# Side-chain requirements of a minibinder for an Acidobacteriota HTH domain

## The starting design

The starting design is a helical minibinder of 84 residues, modelled with its second and fourth helices lying against a DNA-binding HTH domain-containing protein from an Acidobacteriota bacterium. The target sequence may represent only one domain of that protein.

Target: MSKATSEVRLKDDTTADLRSRVRAYERGLILAALESTGGNQRRAAARLGLLATTFHEKLKRYGIRPKASADGDEADGAE

Starting design: SDADLAAMSVPAVVAALERMIRRLRRRRGAGSISDEDLYAMGLFAIEHGRRHPDSAALRRELRAYIDVLESLGRPPVAARLRAQ

A model of the two together, with the target as the first chain:
């Protein structure tokens, strides 16, 4: 199977997989940057070379909220 | 993109994986992290490891991350990452 029709299948699978991979890569990069700074958004943005506002917009776009407050560098939270 | 993937140092990616493993081991923290987020982070780390094949620390932490996903209730995510 693996090799007689692989070009045709690769095109179909690659197109859908590529979109999914691009989304996943950017999401994963943002998450890794946040984790590497303990949830500090400004430091994460700086680590990626992004303006803080740009980084924040990407968080919103992906629904990534490092808002488990309990995680927070704010720590003064509503708990 | 490839440029963004190259932006983080290997130690930073290792630290991110270590922190996420600790969050997954905490019962409350594990529930707040979606399968999509866990997959995305793993996929990024796999690709980063391909660009840094000589980092034993990165390989080790990535293996630990996938193993934790499998053992702590996210086997489909672990399987997707292993297929990469």
């Amino acid at each position: 199977m693996s090799k007689a029709t692989s070009e045709v299948r690769l095109k179909d699978d690659t197109t859908a997989d590529l979109r999914s991979r691009v989304r996943a890569y950017e999401r994963g990069l943002i998450l890794a940057a946040l984790e590497s700074t303990g949830g500090n958004q400004r430091r994460a943005a700086a680590r990626l070379g992004l303006l803080a506002t740009t980084f924040h917009e990407k968080l919103k776009r992906y629904g990534i909220r490092p808002k488990a407050s309990a995680d927070g560098d704010e720590a003064d939270g509503a708990e | 993109s490839d440029a963004d993937l190259a932006a983080m140092s290997v130690p930073a990616v290792v630290a991110a994986l270590e922190r996420m493993i600790r969050r997954l081991r905490r019962r409350r923290g594990a529930g707040s992290i979606s399968d999509e987020d866990l997959y995305a982070m793993g996929l990024f780390a796999i690709e980063h490891g391909r660009r840094h094949p000589d980092s034993a620390a990165l390989r080790r932490e990535l293996r630990a991350y996938i193993d934790v996903l499998e053992s702590l209730g996210r086997p489909p995510v672990a399987a997707r990452l292993r297929a990469q």

Residues below belong to the binder unless assigned to the target. From helix 4, F44 covers target G28, L29 and A32, M41 meets target A32 and E35, and D37 and E47 form salt bridges with target R27 and R21, respectively. From helix 2, A16 rests against target A32, E35 and S36, while R19 and R23 engage target E35. M8, in the preceding loop, lies among target L29, A32, A33 and L48.

All structures and binding effects described here come from computation rather than measurement. Each mutant is built on, and compared with, the best design so far, called the template.

## The surface around target A32

A16Q/M41Q is predicted to bind far more weakly than the starting design. Both original side chains touch target A32 and E35, and the mutant has no reliable bound arrangement. Placing polar amides against the methyl group of that alanine may cost hydration without supplying a hydrogen-bond partner.

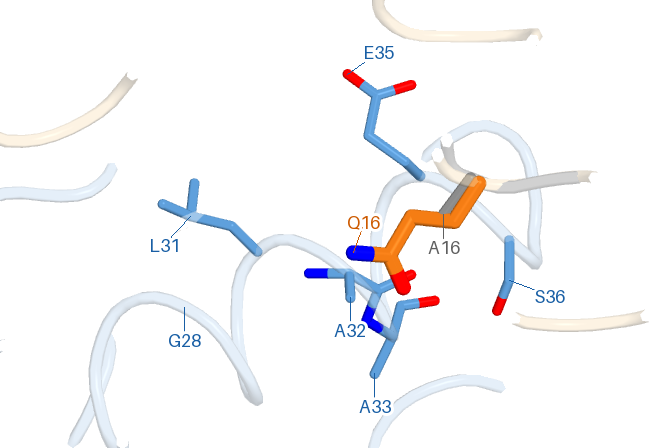
A16Q overlaid on the template's pose near target A32, E35 and S36, with the old side chain gray, the new one orange and target residues blue. The close-ups each come from a single predicted structure, whose polar contacts are dashed; the text counts only contacts that most of the models share.

With A16F/D37N, predicted binding is reduced. F16 retains target A32 and E35 but loses S36, and N37 replaces the salt bridge to target R27 with a hydrogen bond. M8 also loses target A33 and L48, while M41 shifts from target A32 to L31. The large ring may displace its neighbours, although the missing charge could matter as much.

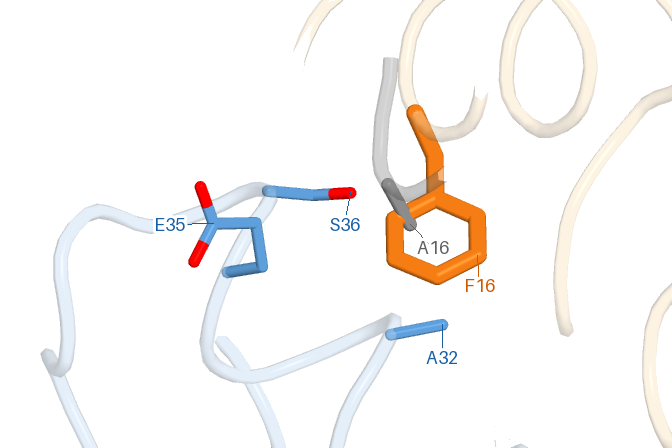
A16F beside target A32, E35 and S36.

A7H/M8F/E36Q brings a large fall in predicted binding. In the template, A7 grazes target R47, M8 occupies a hydrophobic patch, and E36 lies along target R27. The mutant cannot be placed with confidence. A rigid ring may fit the patch less well than flexible methionine, and glutamine removes a charge that complements arginine.

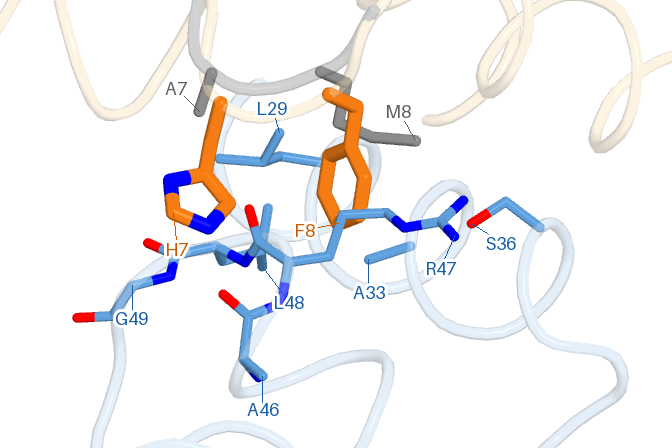
M8F and A7H overlaid on the template's pose near target L29, A33, R47 and L48.

## Helix 4 and its neighbours

Predicted binding is also sharply reduced for A12H/A40L/M41Y. All three substitutions add bulk: A12 lies at the edge of target S36 and R47, A40 against target A24 and R27, and M41 against target A32 and E35. Crowding is plausible, but no dependable pose is available to locate it.

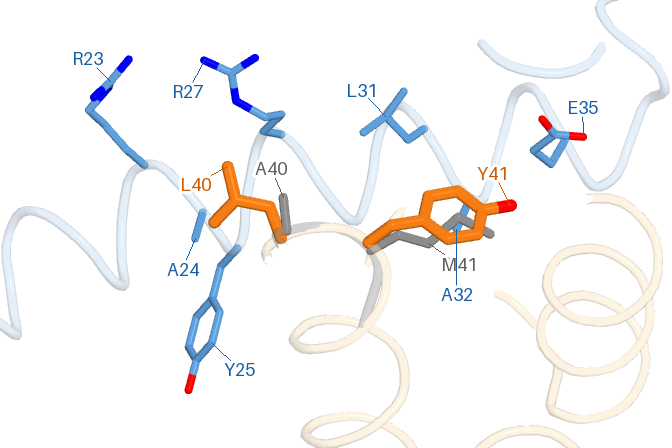
A40L and M41Y overlaid on the template's pose near target A24, R27, A32 and E35.

The mutant E36K/A40V/M41E is expected to bind much more weakly. Its position on the target is unresolved, but the template suggests two electrostatic penalties: lysine replaces an acid beside target R27, and glutamate replaces methionine beside target E35. Valine also adds a branch where A40 meets target A24 and R27.

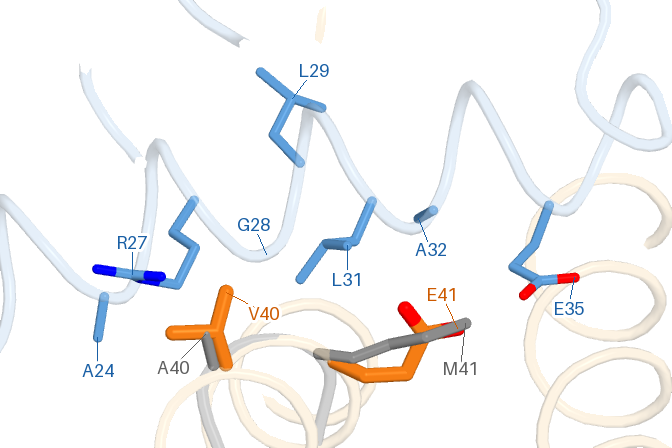
A40V and M41E overlaid on the template's pose near target A24, R27, A32 and E35.

For L5S/M41L, predicted binding is improved, and this mutant becomes the template. Neither leucine nor serine at position 5 makes a persistent target contact. L41 keeps the contact with target A32 and gives up that with E35, while R19 gains one with target G38. Leucine may suit the small nonpolar surface by remaining hydrophobic with a shorter reach, though its effect cannot be separated from that of L5S.

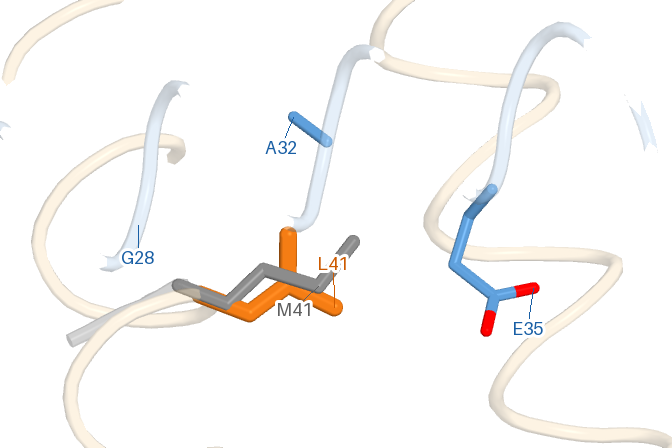
M41L beside target G28, A32 and E35.

D4I/A12L/F44W is predicted to bind far more weakly than this new template. D4 and A12 only brush the target, whereas F44 spans target Y25, G28, L29 and A32. Glycine leaves a shallow recess in a helix face, and tryptophan may be too broad for this one. The mutant's pose is too uncertain to confirm that.

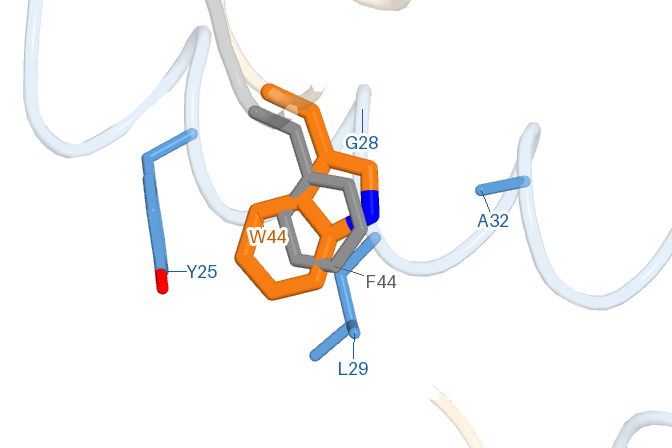
F44W beside target Y25, G28, L29 and A32.

A3V/D37E/L41W likewise lowers predicted binding greatly. A3 has no lasting target contact, but D37 pairs with target R27 and touches L31, and L41 rests on target A32. No convincing complex emerges. Glutamate preserves the charge while extending its reach, and tryptophan demands much more room than leucine, so either could disturb the seating of helix 4.

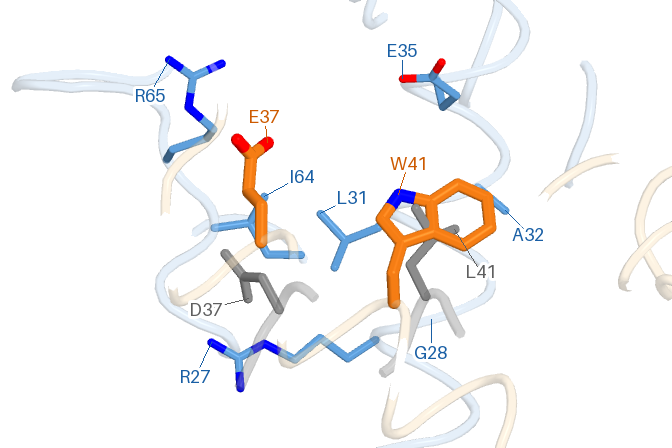
L41W and D37E near target R27, L31, A32 and E35.

## The polar contacts and the N-terminal segment

A large loss of predicted binding follows A7W/R23Q. The substitutions put a bulky ring where A7 skims target R47 and remove the charge with which R23 pairs with target E35. Loss of that salt bridge is a reasonable explanation, although the mutant yields no trustworthy pose and the ring may contribute.

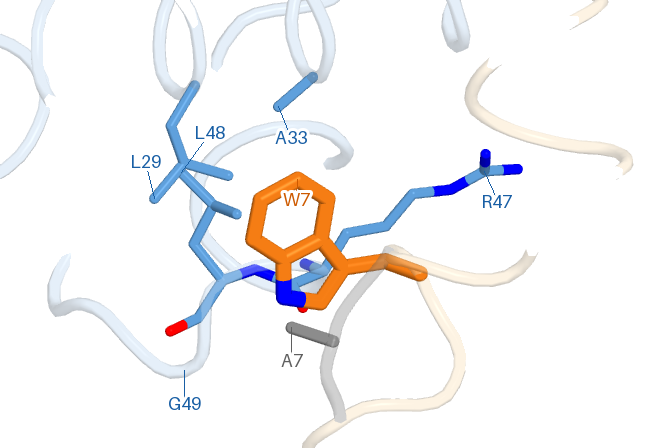
A7W overlaid on the template's pose near target R47 and L48.

R19L/L43Y is expected to bind much less tightly. In the template, R19 reaches target E35 and G38, and L43 touches target A24. The new contacts cannot be established. Leucine lacks both the length and the positive charge that suit arginine to this acidic spot, while tyrosine may crowd the target alanine.

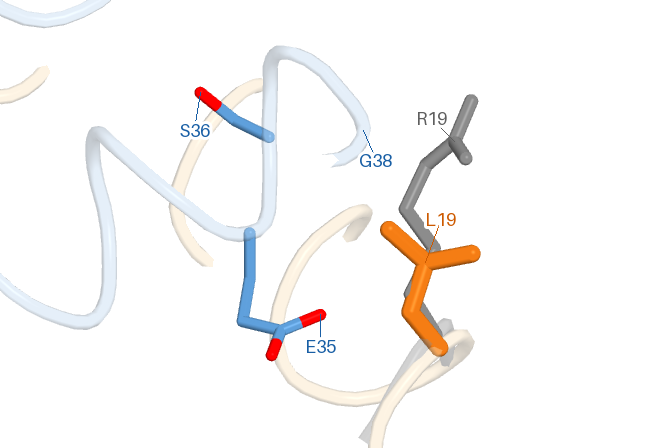
R19L overlaid on the template's pose near target E35, S36 and G38.

Predicted binding is reduced for M8I/E36D/A40E. I8 retains target A32 and A33 but exchanges L48 for L29. The shorter D36 scarcely reaches target R27, losing the salt bridge that E36 makes in the template, while E40 forms its own bridge to that arginine and touches target A24. The replacement ion pair evidently does not offset the combined changes.

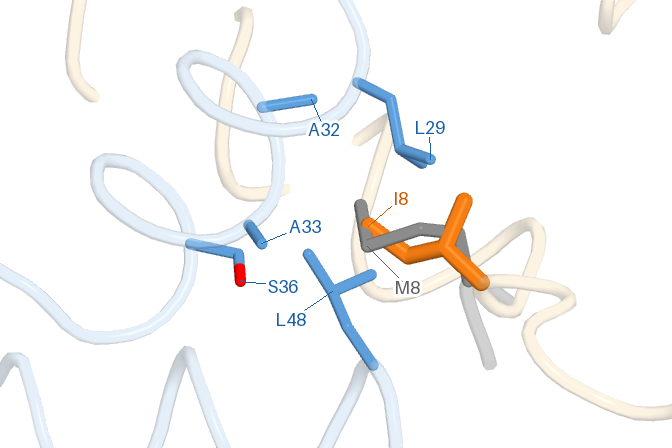
M8I among target L29, A32, A33 and L48.

D2R/A12L/E36M is also predicted to bind more weakly. Position 2 remains free of stable target contacts, and L12 settles against target S36 and R47, which alanine hardly reaches. M36 still lies along target R27 but cannot form a salt bridge, and R19 loses target G38. These losses may outweigh the added contact at the rim.

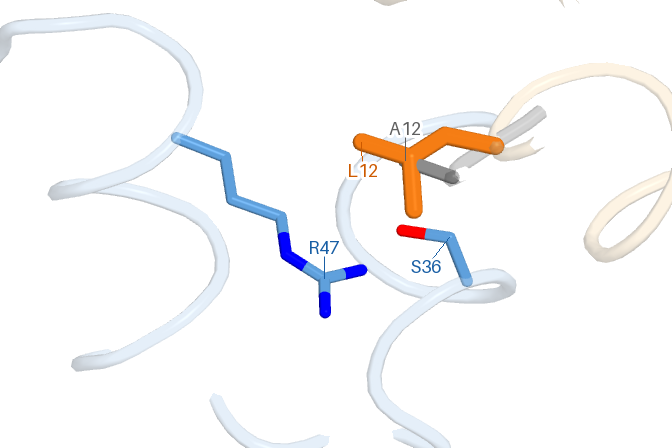
A12L beside target S36 and R47.

With D4F/R23H, predicted binding drops steeply. F4 contacts target L29, L50 and K58, where aspartate only grazes L29. H23, however, offers target E35 a hydrogen bond in place of a salt bridge, and R19 again loses target G38. Histidine is shorter than arginine and mostly neutral, so this result, like that for the R23Q mutant, is consistent with a need for a long cation here.

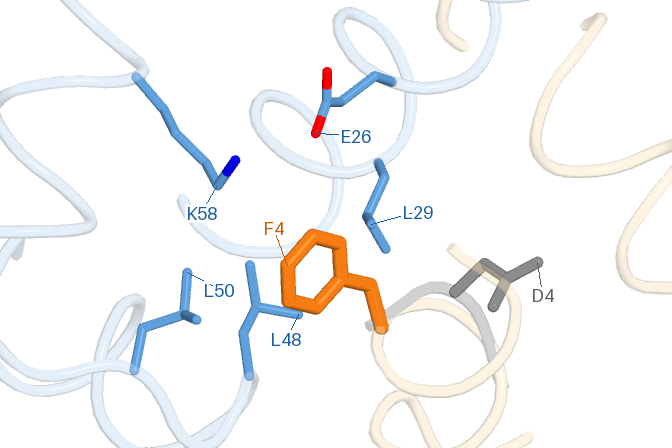
D4F near target L29, L50 and K58, with the old binder overlaid on the new pose.

## Helix 2, helix 3 and the surface around target G28

D2A/R19I/F44E greatly reduces predicted binding. D2 has no steady partner on the target, but the other substitutions remove the arginine beside target E35 and G38 and the ring over target G28. The binder's placement becomes uncertain. A carboxylate would probably be costly to bury on the largely nonpolar surface that F44 covers.

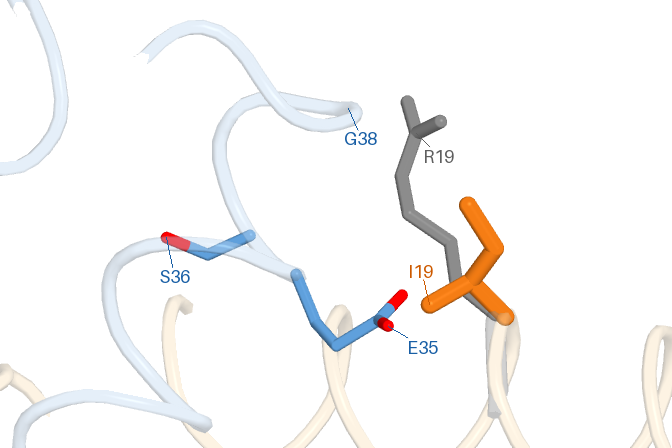
R19I overlaid on the template's pose near target E35, S36 and G38.

A15R/G29A/Y39F is predicted to bind more tightly and is carried forward as the template. R15 makes a glancing contact with target S36, where alanine makes no consistent one, and positions 29 and 39 have no stable target contact before or after. The contacts do not explain the gain. Alanine favors helices more than glycine does and might steady helix 3, but no substitution is tested alone.

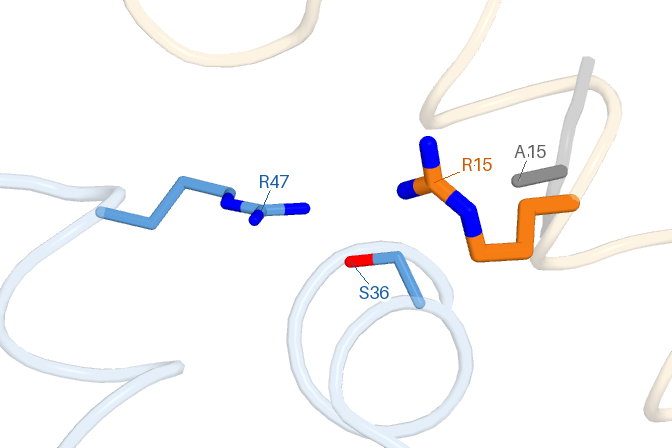
A15R near target S36 and R47.

For A29T/F44R, predicted binding is strongly reduced. A29 makes no regular target contact, whereas F44 still covers target Y25, G28, L29 and A32. The mutant has no well-defined pose. Arginine probably suits this nonpolar surface as poorly as glutamate, although threonine could also unsettle helix 3.

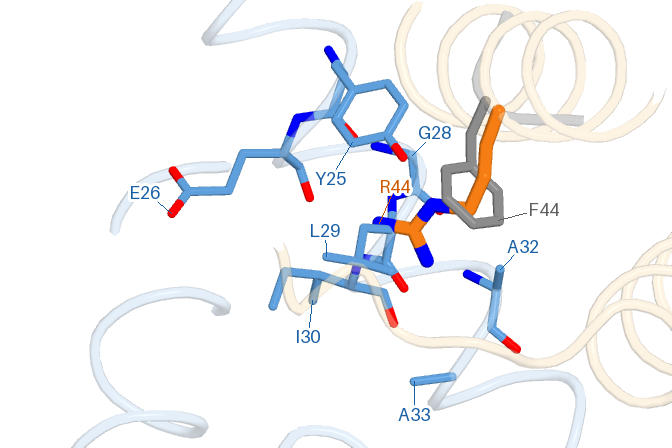
F44R overlaid on the template's pose near target Y25, G28, L29 and A32.

## The resulting interface

The best design overall carries L5S/A15R/G29A/Y39F/M41L. It is predicted to bind far more tightly than the starting design, and its interface is modelled with confidence.

Final design: SDADSAAMSVPAVVRALERMIRRLRRRRAAGSISDEDLFALGLFAIEHGRRHPDSAALRRELRAYIDVLESLGRPPVAARLRAQ

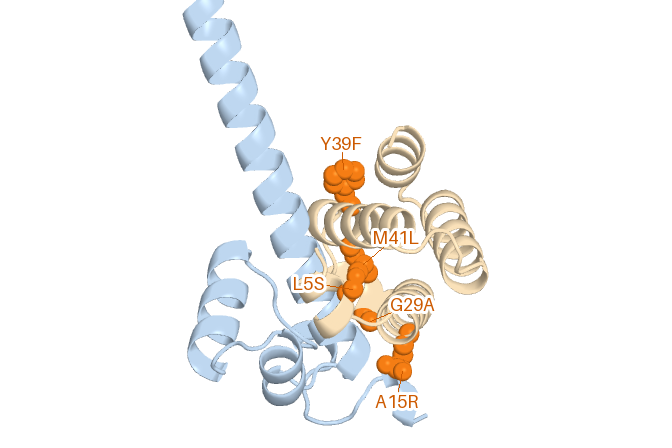
The whole final complex, with the target pale blue, the binder pale orange and side chains that differ from the start as orange spheres.

Because every mutant combines substitutions, the preferences of individual positions remain inferences. The predictions favor a closely fitted nonpolar centre on the target helix: phenylalanine at binder position 44 over target Y25, G28, L29 and A32, leucine at 41 against target A32, and flexible methionine at 8 reaching target A32, A33, R47 and L48. Alanine is favored at 16 and 40, and L43 covers target A24.

Around this centre, the predictions favor complementary charges of suitable length. E36 and D37 both form salt bridges with target R27, R23 pairs with target E35, and R19 lies along target E35 and G38. At the edge, D4 hydrogen-bonds to target Y25, which E47 also touches.

The changes to avoid, on this evidence, are polar or charged groups in the nonpolar centre, larger rings at 8, 41 or 44, added bulk at 16 or 40, and loss or altered reach of the charges facing target R27 and E35. Extra hydrophobic contact from positions 4 or 12 does not rescue predicted binding in mutants that also give up one of those salt bridges.